Tuning a helical minibinder against a bacterial polyketide cyclase family protein

The starting design was a 65-residue minibinder that rested its second and third helices against a largely helical patch of its target, a polyketide cyclase/dehydrase/lipid transport protein from Actinomycetes. All structures and binding effects described here come from computation, and none was measured.

Target sequence: MNVVLTGKLTVARPPEQAFELFTARGEERWVPGWQPRFPAPAPDDSAPGTVFETSADGRTTTWVVADRTPGRRVRYARVLPGVTAGTVTVELAEGAGGHSDVTVTYELTALTAAAEPELREFAAGYAGMLRHWSDAIAAALTEMDGGE

Starting binder sequence: SEIERQKKELDKYLKLLKELSKRAYKAVYRFYLRYLEDGGTKFSFKMFYEHAKWQLEKVLKRRKQ

Here is the predicted structure of the unmutated complex.
Amino acid sequence: MNVVLTGKLTVARPPEQAFELFTARGEERWVPGWQPRFPAPAPDDSAPGTVFETSADGRTTTWVVADRTPGRRVRYARVLPGVTAGTVTVELAEGAGGHSDVTVTYELTALTAAAEPELREFAAGYAGMLRHWSDAIAAALTEMDGGE
Amino acid sequence: SEIERQKKELDKYLKLLKELSKRAYKAVYRFYLRYLEDGGTKFSFKMFYEHAKWQLEKVLKRRKQ
């Protein structure tokens, strides 16, 4: 089973600034529980070839930065062993009023038949997930403006 | 069930947020409205629950600093 899921959200920052929210360390600002671990030192965490791991629900995903155009695009290969593997691509374009129009594409393959129900549920909820991303980013940006 | 446990904890998080930070409570409330718009699926509820927990943790950390 393979899915290709594309959706859009708006970020209230120009692309050069918004891009920083979609790097491994940048996602810590708005993704609850996101804690990237770098097996080797990674001062530039979005440099192509960079490897990091994240964990959720007792499962560890390995990520590799596949390519990057600063301020415009980043693509990750990702593997959740025995469950899914594929790519995540984030593309940014200048939108209205100094905002960014962000396109997020997940391309995932179920690695086993047992993983197919989970992948179907992910696909069915994809649009809602991106709306929740938009809200989480907006909340994180408000925290920056309103305090520290 | 895990969802029922999360619902009980969510009530605690929301009550504490309402007392500690109006801004964090409002942010979580916007997620709740989106959850209802998405039909209240298990996946969307988990994201809402984790966002509420994370907001509470941030508020508590800021108050200790």

On the binder's second helix, Phe31 lay against the target's His132, Asp135 and Ala136. Nearby, binder Arg34 and Asp38 formed salt bridges with target Asp135 and Arg131, respectively, and binder Arg23 reached the backbone of target Gly146.

On the third helix, the binder's Phe43, Met47 and His51 met the target's Met129, His132 and Ala136 in turn, while binder Trp54 covered target Arg29, Trp30 and Pro32. Salt bridges also joined binder Lys46 to target Asp57 and binder Arg62 to target Glu143.

Each candidate was made from the best design so far and compared with it. All substitutions are in the binder.

1. Phe31Val was predicted to bind worse than the starting design. The phenylalanine ring had spread across the target's His132, Asp135 and Ala136, and with valine the binder could not be placed with confidence. Valine is also hydrophobic, but it is short and branches close to the backbone, so it probably could not cover the same surface.

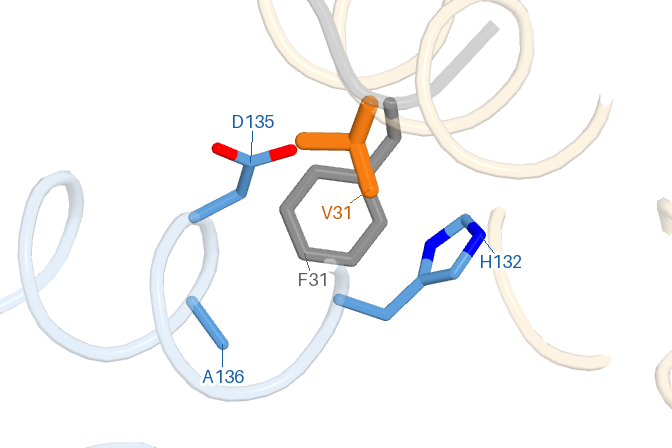
Phe31Val overlaid on the earlier pose beside target His132, Asp135 and Ala136, with the old side chain in gray, the new one in orange and target residues in blue. Throughout, dashed lines are the polar contacts of just the one model drawn; the text counts only contacts that most of the models share.

2. Arg30Ile + Trp54Tyr gave a predicted loss. Binder Arg30 had only grazed target Asp135, whereas Trp54 had rested on target Arg29, Trp30 and Pro32. The pair removed a positive charge near an acidic residue and introduced a smaller ring with a polar hydroxyl. No reliable pose emerged, and either change could have been responsible.

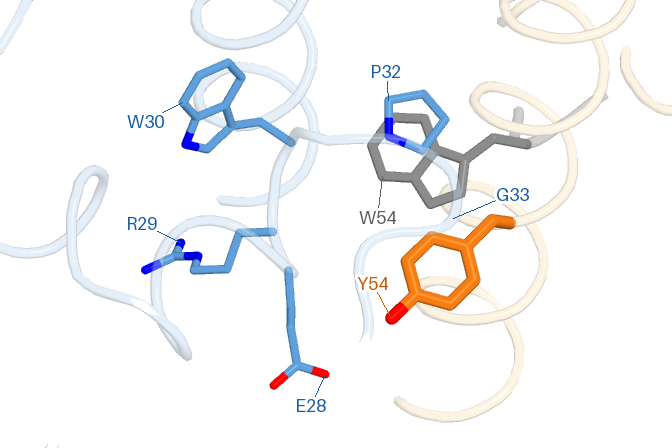
Trp54Tyr superimposed on the earlier pose, near target Arg29, Trp30 and Pro32.

3. Arg30Lys was expected to reduce affinity. It kept the positive charge at a position that only brushed target Asp135, yet the binder's placement became uncertain. Arginine's longer reach and flat guanidinium group may matter here, though so light a contact does little to explain the result.

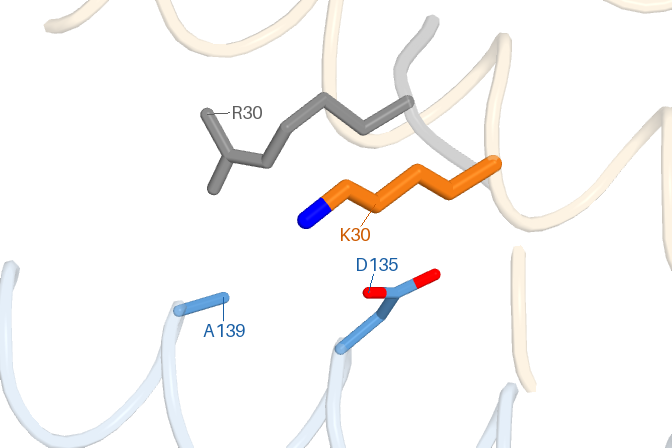
Arg30Lys on the earlier pose, with target Asp135 and Ala139.

4. Glu50Asp came out as a predicted loss. Binder Glu50 sat on the third helix, just within reach of target Pro32, and the shorter acid left the complex without a dependable pose. Aspartate is less favorable in a helix than glutamate, which may be a better explanation than that faint contact.

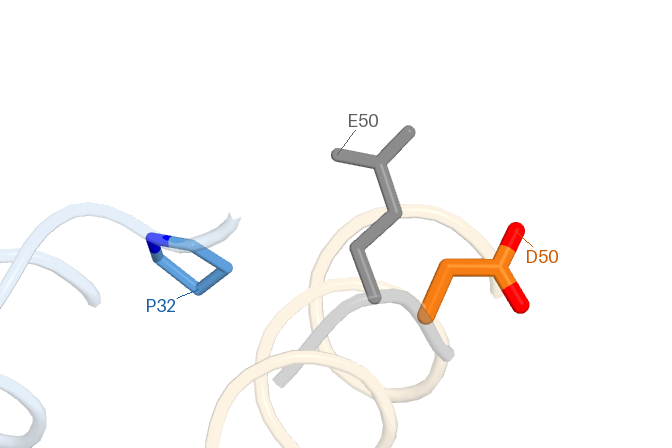
Glu50Asp laid over the earlier pose, next to target Pro32.

5. Phe31Met + Glu50Asp was predicted to bind worse, again with no clear placement. Methionine offered a flexible chain where a rigid ring had met the target's His132, Asp135 and Ala136. Because Glu50Asp had already produced a loss by itself, this candidate says little about methionine.

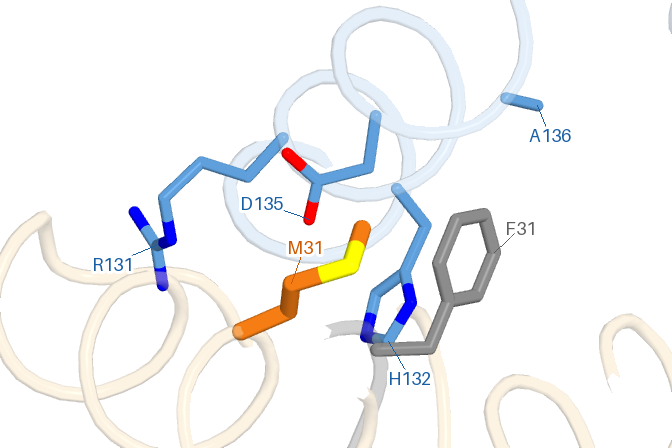
Phe31Met placed on the earlier pose, among target Arg131, His132, Asp135 and Ala136.

6. With Asp38Pro + Gln55Pro, the prediction was a loss. Binder Asp38 had made a salt bridge with target Arg131 and a hydrogen bond to His132, while binder Gln55 had only skimmed target Ala139 and Glu143. Proline cannot replace those polar interactions, and it lacks the backbone NH that helical hydrogen bonding uses. One in each binding helix may have distorted the surface, and the resulting pose was unreliable.

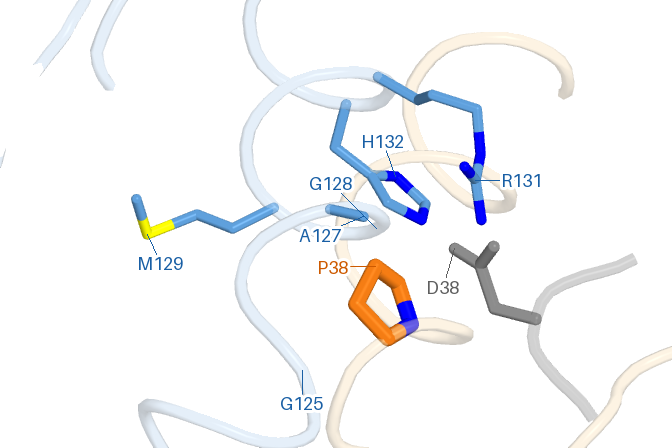
Asp38Pro overlaid on the earlier pose, facing the target stretch around Gly128, Arg131 and His132.

7. Lys58Asp was expected to reduce affinity. The lysine, on the third helix, had been in marginal contact with target Glu143, and the variant had no well-defined position on the target. Putting a negative charge near that glutamate plausibly turned a weak attraction into a repulsion.

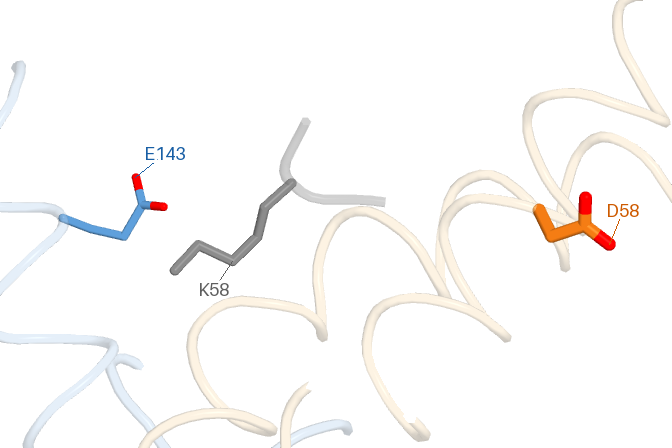
Lys58Asp on the earlier pose, beside target Glu143.

8. Arg23Tyr led to a predicted loss. The arginine had leaned on target Gly146 and hydrogen-bonded to its backbone, close to the target's acidic C-terminal end. With tyrosine, the binding pose was left in doubt. A long, flexible, positive side chain probably suits that region better than a stiff, neutral ring.

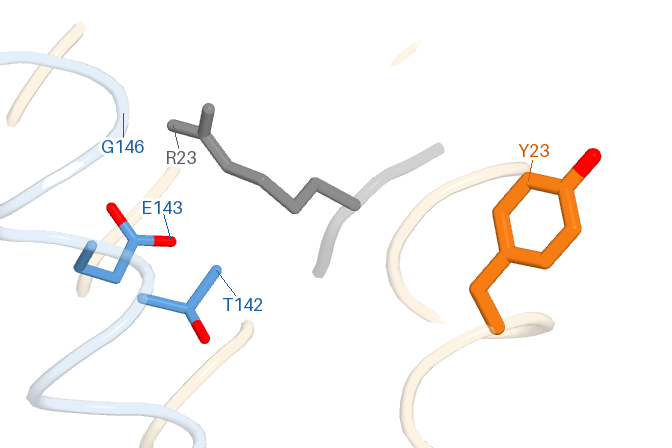
Arg23Tyr superimposed on the earlier pose, with target Thr142, Glu143 and Gly146.

9. Arg34Thr was predicted to bind worse. Binder Arg34 had lain against target Arg131 and Asp135, pairing with the aspartate while tolerating the other arginine's like charge. Threonine removed that possible repulsion, but it is too short and uncharged to replace the salt bridge. No trustworthy pose remained, which suggests that the arginine contributed more than it cost.

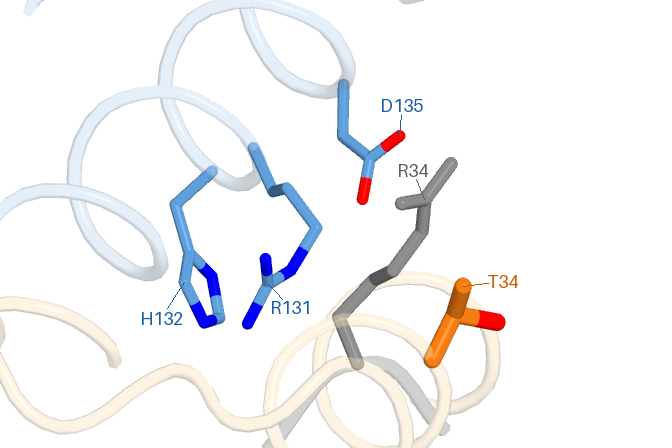
Arg34Thr laid over the earlier pose, near target Arg131, His132 and Asp135.

10. For Phe43Gly + Trp54Arg, the outcome was a predicted loss. Glycine removed the ring that had touched target Met129, and it tends to loosen helices. Arginine put a positive charge where the binder's tryptophan had covered target Arg29, Trp30 and Pro32. Both changes could have hurt, and the uncertain pose does not separate them.

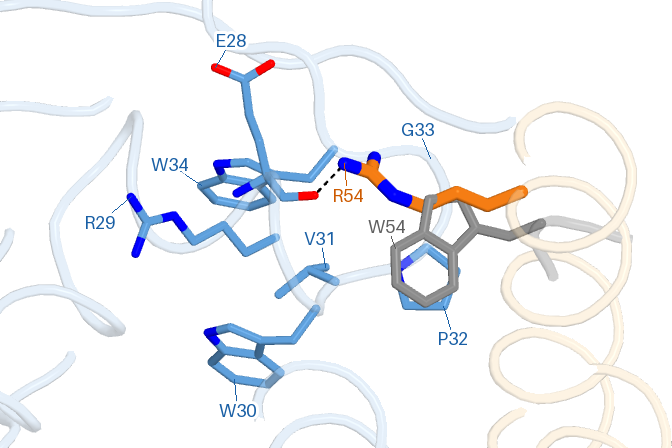
Trp54Arg beside the target segment from Glu28 to Trp34, including Arg29, Trp30 and Pro32.

11. Phe31Asn was expected to reduce affinity. A small polar amide replaced the ring over the target's His132, Asp135 and Ala136, and the binder found no convincing position. Together with the valine result, this suggests that the site needs a broad nonpolar face.

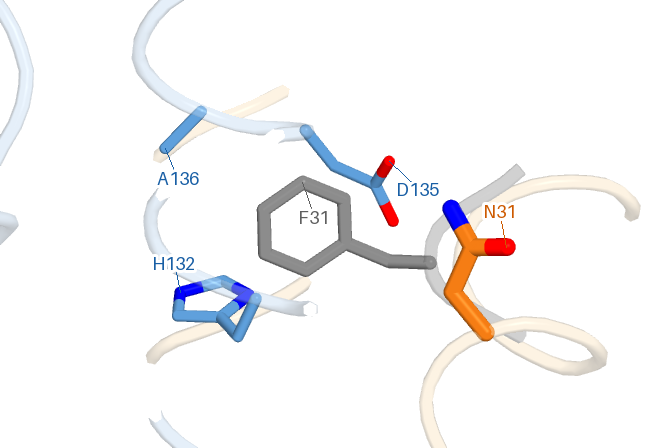
Phe31Asn with target His132, Asp135 and Ala136.

12. Arg30Glu produced a predicted loss. It reversed the charge of a binder residue at the fringe of target Asp135, and the pose could no longer be trusted. Repulsion from the aspartate is plausible, but charge cannot be the whole explanation at this position, because lysine had also been predicted to bind worse.

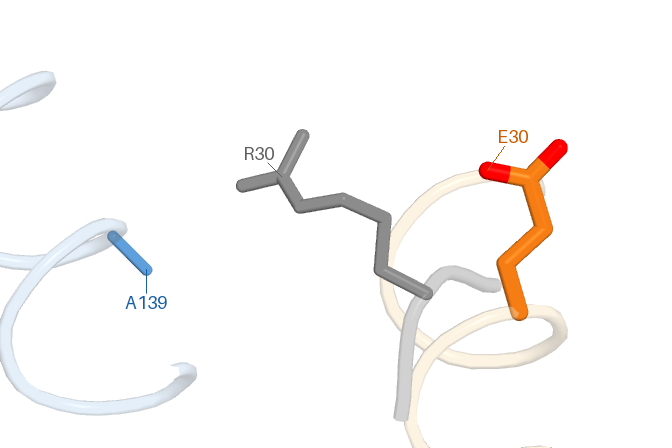
Arg30Glu on the earlier pose, near target Ala139.

13. Phe31Leu + Lys58Arg was predicted to bind worse. Both substitutions were conservative: leucine kept a hydrophobic group for the patch around target His132 and Ala136, and arginine kept a positive charge near target Glu143. Even so, the placement was unresolved. Losing the flat ring would fit the earlier results at position 31, but neither substitution was tested alone.

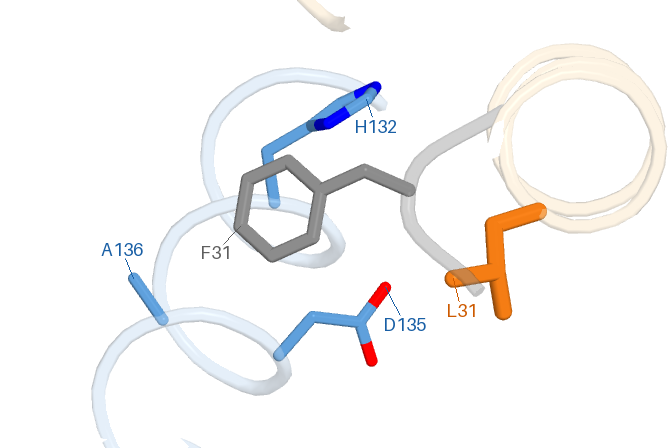
Phe31Leu overlaid on the earlier pose, against target His132, Asp135 and Ala136.

14. Phe31Tyr + Met47Gln resulted in a predicted loss, with no secure pose. Tyrosine kept the aromatic ring but added a hydroxyl that needs room and a hydrogen-bonding partner. Glutamine made position 47 more polar where methionine had touched target His132. Both binder positions bordered that histidine, so the added polarity may have been unwelcome, though the effect cannot be assigned to either one.

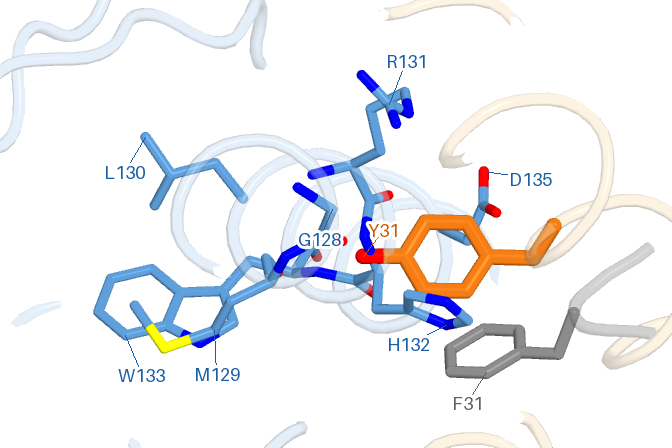
Phe31Tyr superimposed on the earlier pose, along the target helix bearing Gly128, Met129, His132 and Asp135.

15. Gly40Tyr gave a large predicted gain and became the best design so far. Position 40 lies in the loop between the binder's second and third helices, and neither glycine nor tyrosine made a consistent contact with the target. The differences appeared elsewhere: binder Arg30 settled against target Asp135 and Ala138, and binder Phe31 reached target Ala139, while the salt bridge from binder Asp38 to target Arg131 disappeared. Replacing a flexible glycine may have restrained the loop and adjusted how the helices were presented. That is an inference, since the contacts do not reveal the cause.

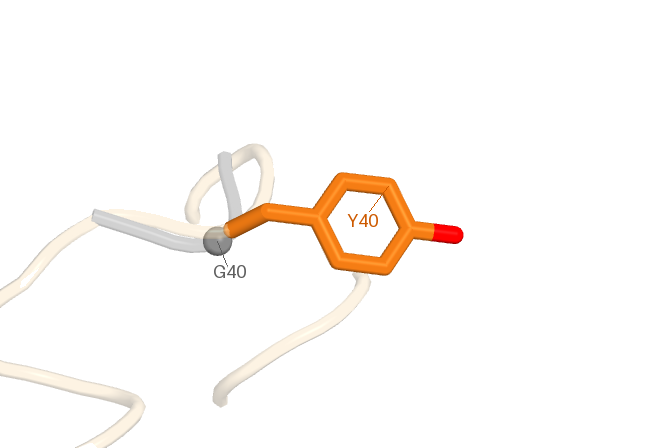
Gly40Tyr with the old binder laid onto the new pose, where no target residue is close enough to be drawn.

16. Met47Trp, added to the design carrying Tyr40, was expected to reduce affinity. The tryptophan kept methionine's contact with target His132 and extended to Ala136. Binder Arg34 gained a contact with target His132, binder Phe43 met target Met129, and the salt bridge between binder Asp38 and target Arg131 returned. However, binder His51 no longer lay against target His132. The bulky indole may have crowded its neighbor, but the contacts do not fully explain the loss. Extra contacts did not make for a better prediction, and Met47 stayed.

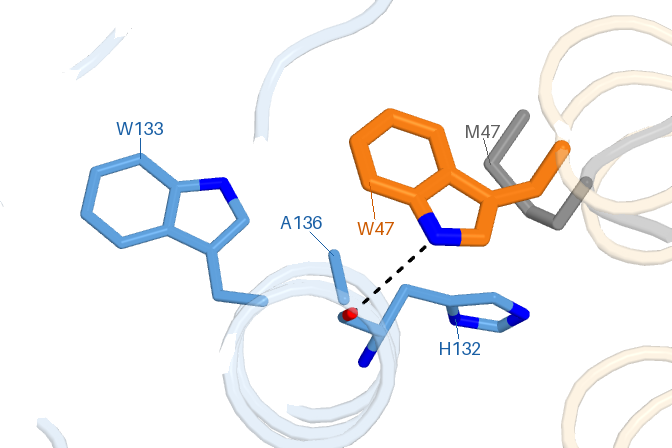
Met47Trp beside target His132, Trp133 and Ala136.

17. His51Tyr + Trp54Phe, also built on the Tyr40 design, was predicted to bind far better, and both substitutions were kept. Binder His51 had touched target Pro32, His132 and Ala136 and hydrogen-bonded to His132, whereas tyrosine retained only the Ala136 contact. Phe54 gave up tryptophan's contact with target Arg29 but stayed on Trp30, Val31 and Pro32, a nonpolar patch well suited to a plain aromatic ring. Farther along the interface, binder Ser21 and the backbone of Lys22 gained hydrogen bonds to target Glu148, and binder Arg23 shifted from target Gly146 to Gly147. Binder Ala27 and Arg30 lost touch with target Ala139 and Ala138, respectively. The new rings may have let the binder seat itself differently, but neither can be credited alone.

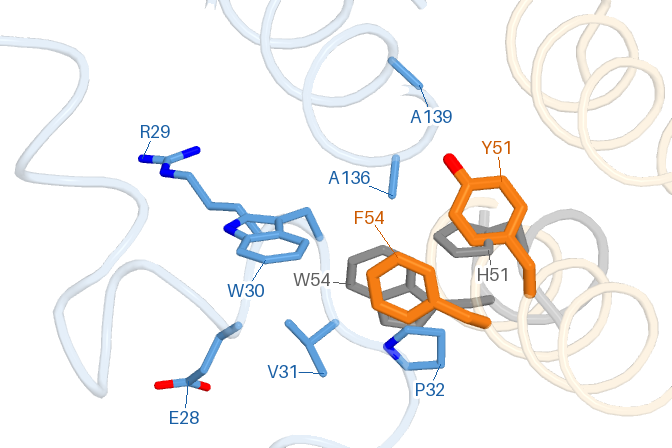
His51Tyr + Trp54Phe with target residues including Trp30, Val31, Pro32 and Ala136.

The best design overall carried Gly40Tyr + His51Tyr + Trp54Phe. It had a confidently modelled interface and was predicted to bind far better than the starting design.

Final binder sequence: SEIERQKKELDKYLKLLKELSKRAYKAVYRFYLRYLEDGYTKFSFKMFYEYAKFQLEKVLKRRKQ

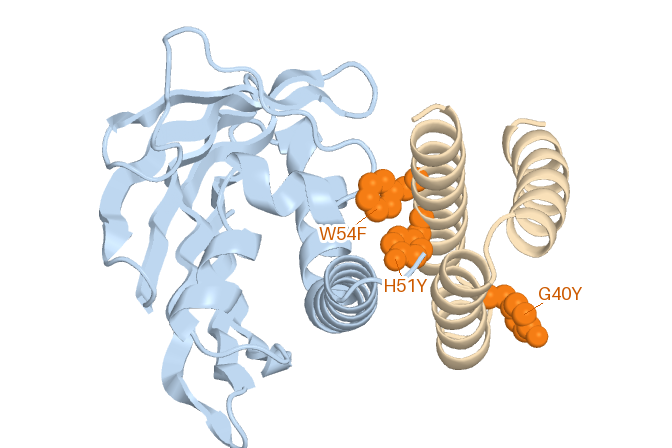
The whole final complex, with the target in pale blue, the binder in pale orange and the side chains changed from the start as orange spheres.

For this target, the predictions favor a nonpolar center surrounded by matched charges. Binder Phe31 covers target His132, Asp135 and Ala136, and every candidate that replaced it fared worse, although only valine and asparagine were tested alone. Phe43 and Met47 continue that surface over target Met129 and His132. The best combination tried on the third helix put tyrosine at 51, against target Ala136, and phenylalanine at 54, against target Trp30, Val31 and Pro32.

Around the center, the predictions favor arginines at binder positions 30 and 34 facing target Asp135. In the final model, binder Asp38 pairs with target Arg131, and binder Lys46 with target Asp57. The acidic end of the target helix and its tail suit long, positive side chains: binder Lys58 and Arg62 form salt bridges with Glu143, while Arg23 lies along Thr142, Glu143, Gly147 and Glu148. Away from the interface, tyrosine is favored over glycine at loop position 40.

The predictions argue against small or polar residues at 31, acids at 30 or 58, giving up the arginines at 23 or 34, shortening Glu50 to aspartate, and enlarging Met47 to tryptophan. Prolines in the binding helices also look best avoided, though they were tried only as a pair.